Side-chain swaps in a nanobody against a YlxR domain protein

The target is a YlxR domain-containing protein from Cyanophyceae, the cyanobacteria. Its site combines a beta strand with a nearby loop and helix.

Target sequence: MALKLHRRCVSCQSVALRDSFWRIVRVPIAQDHQILGDRDSKQFQIQLDDGIGRSAYLCKNLDCLQIAQKKNRLGRSLRTHIPPEIFDILKARL

Starting nanobody: DVQLVESGGGLVQPGGSLRLSCAASGFTFSDYFMGWFRQAPGKEREFIGSIDPGGRTIFYAVSEKGRFTISRDNSKNTLYLQMNSLRPEDTAVYYCAANRDSNSTEYEYWGQGTLVTVSS

Numbering runs sequentially along each chain, without an antibody scheme. At the start, the binder's CDR2 pairs with the target strand at F44 and I46, while CDR3 rests against the target helix at P84 and E85. However plausible, all structures and binding effects here are computed, not measured. Each mutant is compared with its parent, the best design so far.

1. Are F33R, G55L, T57S and T105N together likely to strengthen binding? Prediction: No, they probably weaken it. In CDR1, R33 trades packing on target H81 for P84 and a salt bridge to E85. In CDR2, L55 keeps its backbone bond to target Q43, but S57 loses the I46 packing and T80 hydrogen bond. In CDR3, N105 leaves target P84 and bonds to D88. No single swap can be blamed.

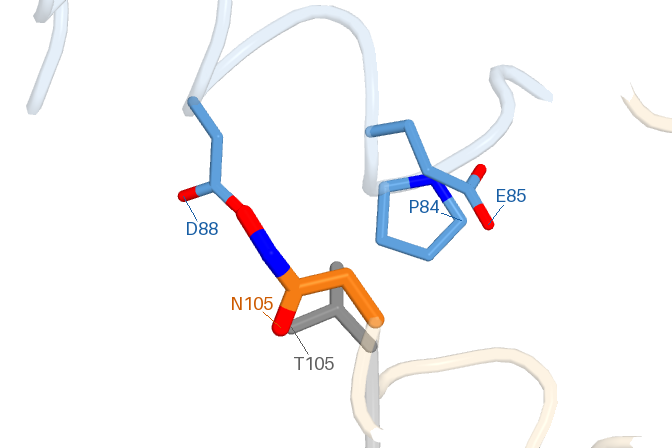
T105N beside target P84, E85 and D88, with the old side chain gray, the new one orange and target residues blue. Only one of the repeated predictions is pictured each time, with dashes for its possible hydrogen bonds; the text follows the consensus of the predictions, so the two can differ.

2. Which way does binding move with T57R? Prediction: Sharply downward. The parent's threonine lies against target I46 and hydrogen-bonds to T80, whereas the mutant has no reliable placement. A long, charged side chain may fit poorly in this partly nonpolar spot.

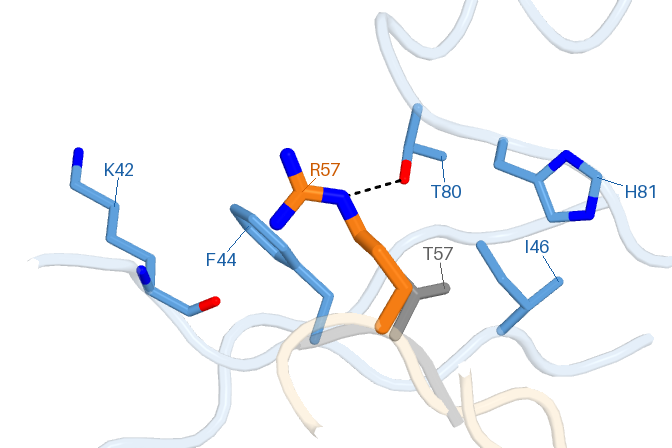
T57R with target F44, I46, T80 and H81.

3. How does S102D affect binding strength? Prediction: It decreases greatly. This CDR3 serine only grazes target H81 and P84, yet with aspartate the complex becomes uncertain. The added charge may be unwelcome, but such faint contacts do not explain the loss.

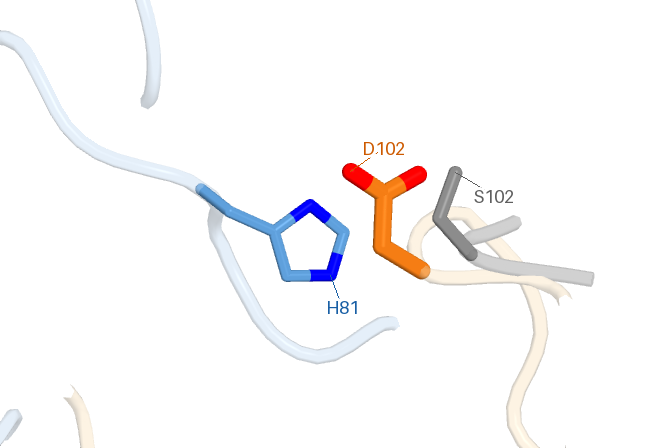
S102D overlaid on the parent's pose, near target H81.

4. Is the mutant with F29L, G55L, S104L and T105N stronger, weaker or unchanged? Prediction: A much weaker binder. In the parent, F29 has no lasting target contact, G55 makes a backbone bond to target Q43, S104 brushes P84, and T105 rests on P84 and E85. The mutant lacks a dependable pose, leaving the cause unresolved.

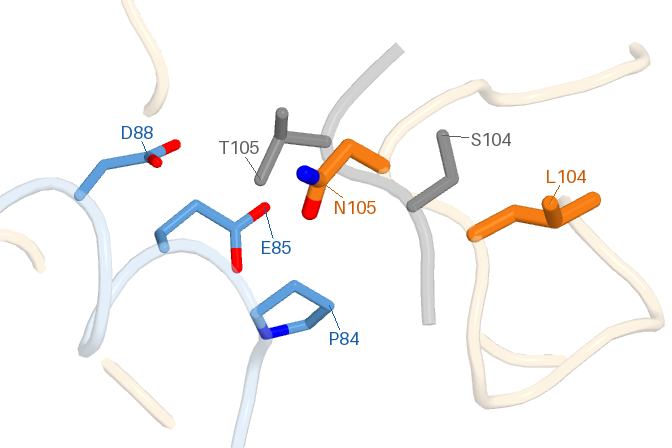
T105N and S104L with target P84, E85 and D88.

5. What does Y107F do to binding? Prediction: It weakens binding severely. This CDR3 tyrosine both leans on target E85 and hydrogen-bonds to it. Phenylalanine lacks only the hydroxyl, yet no convincing complex emerges, suggesting that the hydrogen bond matters.

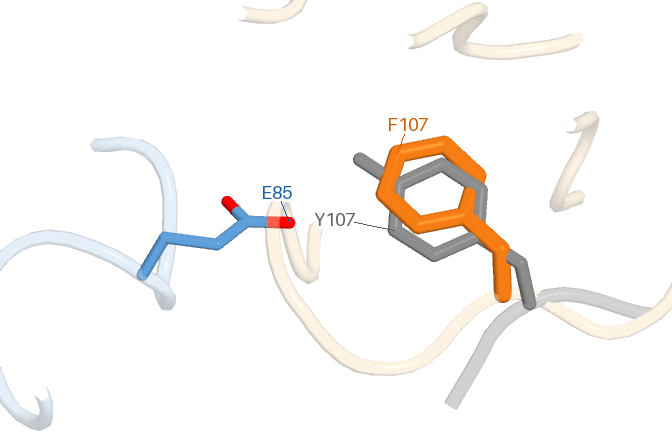
Y107F overlaid on the parent's pose, beside target E85.

6. Is T57D likely to strengthen binding? Prediction: No, it probably weakens it greatly. Threonine offers a small nonpolar surface to target I46 and a hydrogen bond to T80. The mutant cannot be placed reliably, perhaps because burying aspartate's charge there is costly.

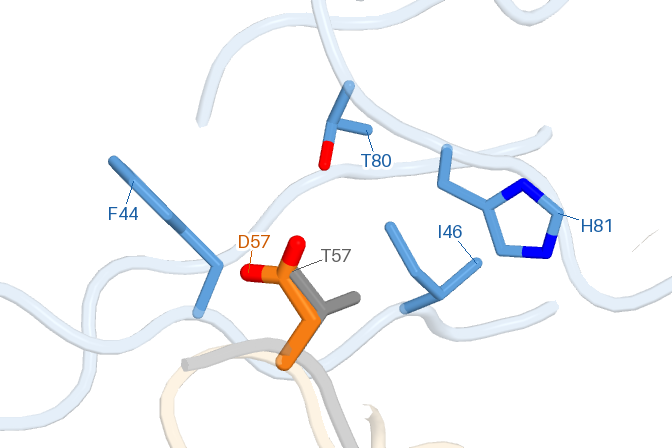
T57D overlaid on the parent's pose, with target F44, I46, T80 and H81.

7. In which direction does S104I shift binding? Prediction: Downward. Like serine, isoleucine at this CDR3 position only skims target P84, although binder N103 gains a backbone hydrogen bond to target Q69. The extra nonpolar surface seems to find little to cover.

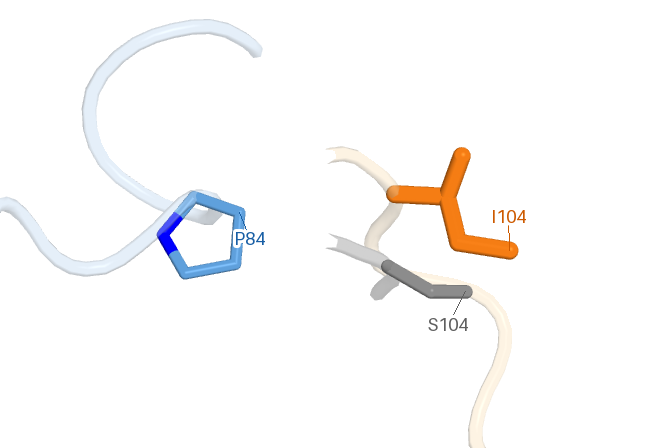
S104I near target P84.

8. What is the impact of I58T on binding strength? Prediction: It increases. This CDR2 residue keeps its backbone pairing with target F44 and I46, and threonine adds a hydrogen bond to the F44 backbone. Binder F33 also gains packing on target P83. The hydroxyl plausibly reinforces the paired strands, and I58T joins the parent.

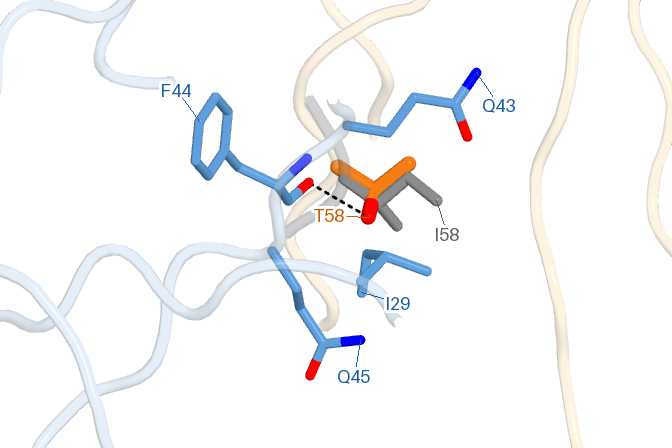
I58T with target I29, Q43, F44 and Q45.

9. Do F33M, S50R, R56Y and T105L give a stronger binder, a weaker one or no change? Prediction: A much weaker binder. The parent's F33 covers target H81 and P83, S50 grazes P83 and E85, and R56 bonds to the K42 and F44 backbones. Leucine cannot reproduce a hydroxyl bond from binder T105 to target D88, but with combined swaps and no trustworthy pose, that is only one possible cause.

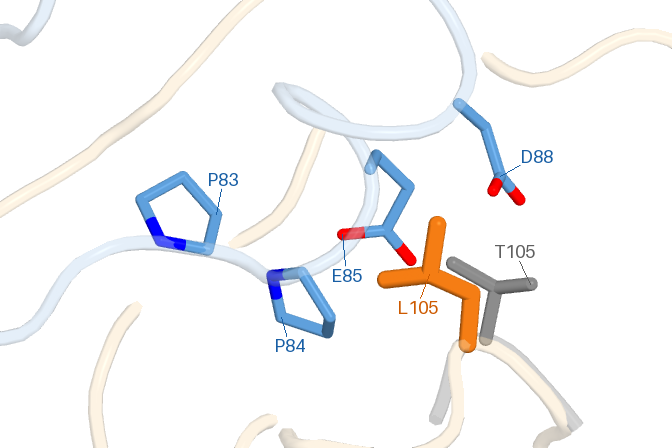
T105L overlaid on the parent's pose, with target P83, P84, E85 and D88.

10. What does Y107E do to binding? Prediction: It weakens binding greatly. The ring and hydroxyl that engage target E85 give way to a negative charge, and the pose becomes doubtful. Repulsion between the glutamates may compound the lost contacts.

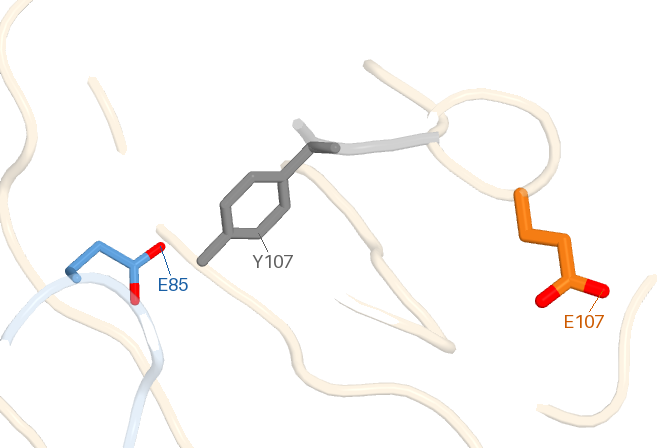
Y107E overlaid on the parent's pose, beside target E85.

11. Are G55E, T57L, D101Y and S104D likely to strengthen binding? Prediction: No, they probably weaken it severely. In the parent, G55 bonds to target Q43, T57 meets F44, I46 and T80, and both D101 and S104 brush P84. The mutant has no clear placement, so leucine at 57 cannot be judged apart from its companions.

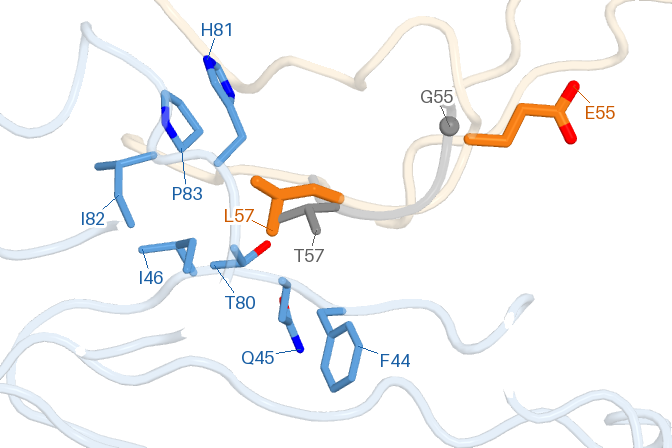
T57L and G55E with target F44, I46, T80 and H81.

12. Which way does binding move with T57I? Prediction: Upward. Isoleucine keeps the packing on target F44 and I46 while giving up the T80 hydrogen bond. Binder K65 gains a salt bridge to target D50, as binder F33 and D52 lose contact with target P83 and H81, respectively. A nonpolar side chain branched like threonine apparently suits this patch, and T57I is carried forward.

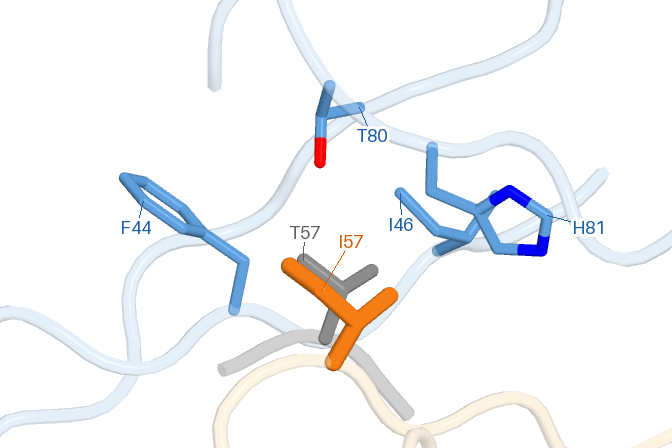
T57I with target F44, I46, T80 and H81.

13. How does N99R affect binding strength? Prediction: It decreases greatly. This CDR3 asparagine has no stable target contact, whereas arginine reaches target P84 and forms a salt bridge with E85. Binder S50 and D52 also gain hydrogen bonds to target E85 and H81, respectively. These attractive-looking contacts do not explain the result.

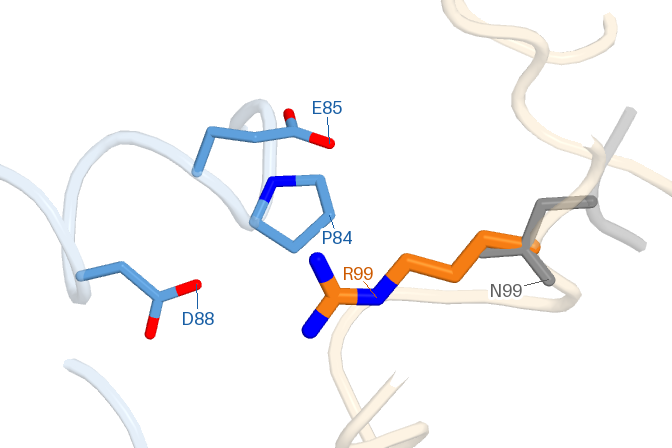
N99R with target P84, E85 and D88.

14. Is the F59W mutant stronger, weaker or unchanged? Prediction: A much weaker binder. In CDR2, F59 nestles among target I46, L48, P83, I86 and I89. Tryptophan yields no credible pose, probably because its larger ring does not fit this nonpolar pocket.

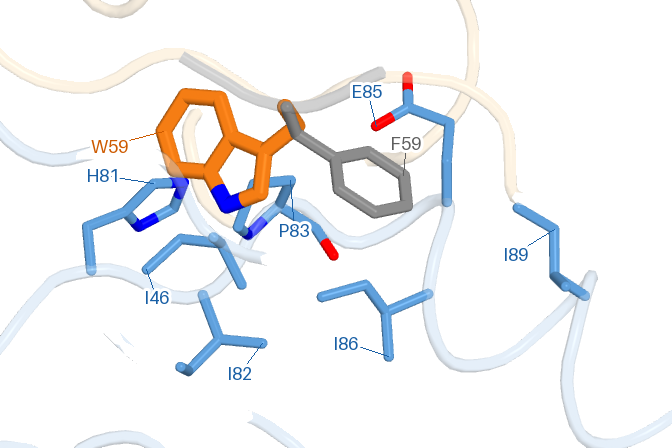
F59W overlaid on the parent's pose, with target I46, P83, I86 and I89.

15. What does R56S do to binding? Prediction: It weakens binding. This CDR2 position keeps its backbone pairing with target F44 but stops touching S41. Binder K65 loses its salt bridge to target D50. Those losses may outweigh new contacts from binder D52 to target H81 and from binder N103 to target Q69.

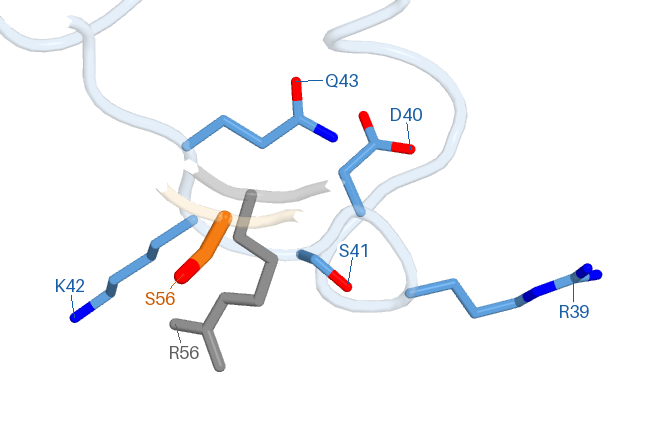
R56S with target D40, S41 and K42.

16. Is S50R likely to strengthen binding? Prediction: No, it is probably neutral. The CDR2 serine hardly reaches target P83 and E85, while arginine lies against P84 and E85 and forms a salt bridge with the latter. The cost of stripping water from the charges may cancel the gain. The parent keeps serine.

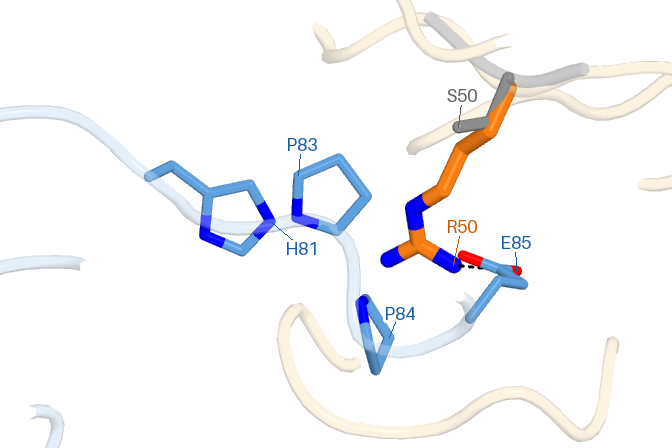
S50R with target H81, P83, P84 and E85.

17. In which direction do R56S, N99R, S102P and T105S together shift binding? Prediction: Upward. Binder S56 leaves target S41 but stays paired with F44, and R99 again meets target P84 and E85. P102 turns a glancing contact into a backbone hydrogen bond to target H81, while S105 preserves threonine's contacts. Binder S50 gains a bond to target E85, and binder K65 loses its salt bridge. R56S and N99R each fare worse alone, so context matters: proline may shape CDR3 to accommodate arginine, though no mutant isolates that effect. All four swaps join the parent.

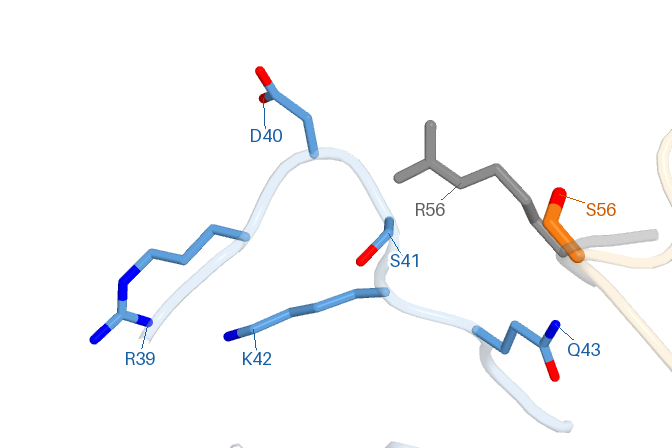
R56S with target R39 through Q43.

18. What is the impact of S56Y on binding strength? Prediction: It is essentially unaffected. Backbone pairing with target F44 persists, although binder V62 slips off target L48. The ring appears to add nothing useful, and serine stays.

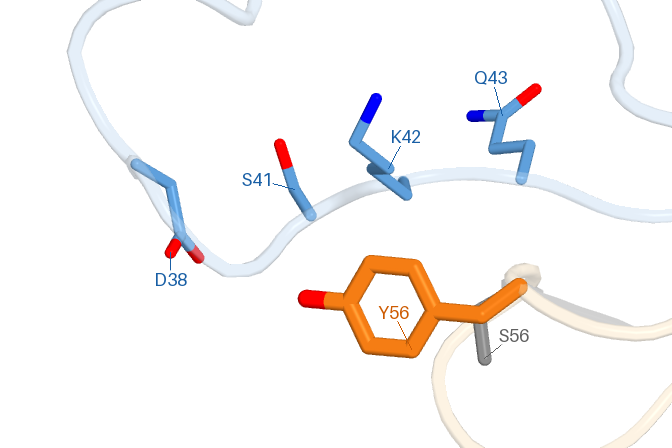
S56Y with target D38, S41, K42 and Q43.

19. Does S50Y give a stronger binder, a weaker one or no change? Prediction: A much weaker binder. Tyrosine exchanges serine's hydrogen bond to target E85 for one to H81 and packing on P83. Binder F59 also loses touch with E85. Since arginine is tolerated here in an earlier parent, disengaging E85 seems a likelier cause than size alone.

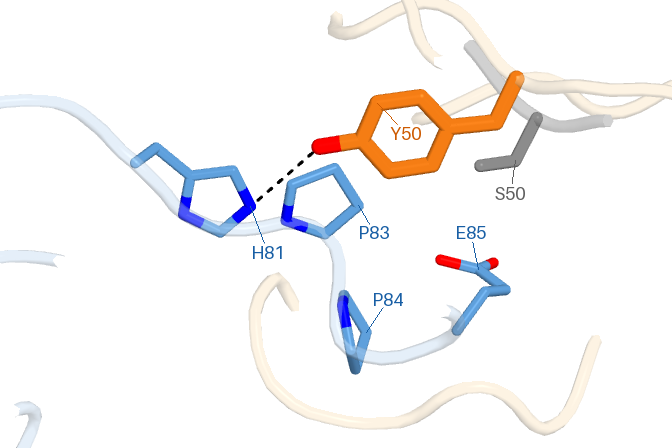
S50Y with target H81, P83, P84 and E85.

The best design is mutant 17, carrying R56S, T57I, I58T, N99R, S102P and T105S. It is predicted to bind far better than the start, with a confidently modelled interface.

Final sequence: DVQLVESGGGLVQPGGSLRLSCAASGFTFSDYFMGWFRQAPGKEREFIGSIDPGGSITFYAVSEKGRFTISRDNSKNTLYLQMNSLRPEDTAVYYCAARRDPNSSEYEYWGQGTLVTVSS

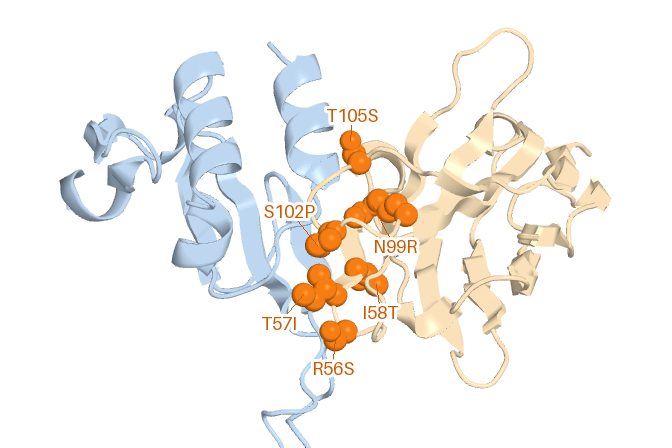
The final complex, with the target pale blue, the binder pale orange and side chains that differ from the start as orange spheres.

Along the target strand, the predictions favor backbone pairing from binder positions 56 and 58, with threonine at 58 and nonpolar isoleucine at 57. They favor phenylalanine at 59, bridging the target's strand and helix. Around target P84, E85 and D88, they favor tyrosine at binder 107, a small hydroxyl-bearing side chain at 105 and serine at 50, with framework F47 against E85. Binder F33 and P102 engage target H81. Arginine at 99 is favored only in the company of S56, P102 and S105.

The predictions argue against charge at binder 57, tryptophan at 59, tyrosine at 50, aspartate at 102, isoleucine at 104 and losing the hydroxyl at 107. They also caution that a new salt bridge to target E85 is not enough to improve a design.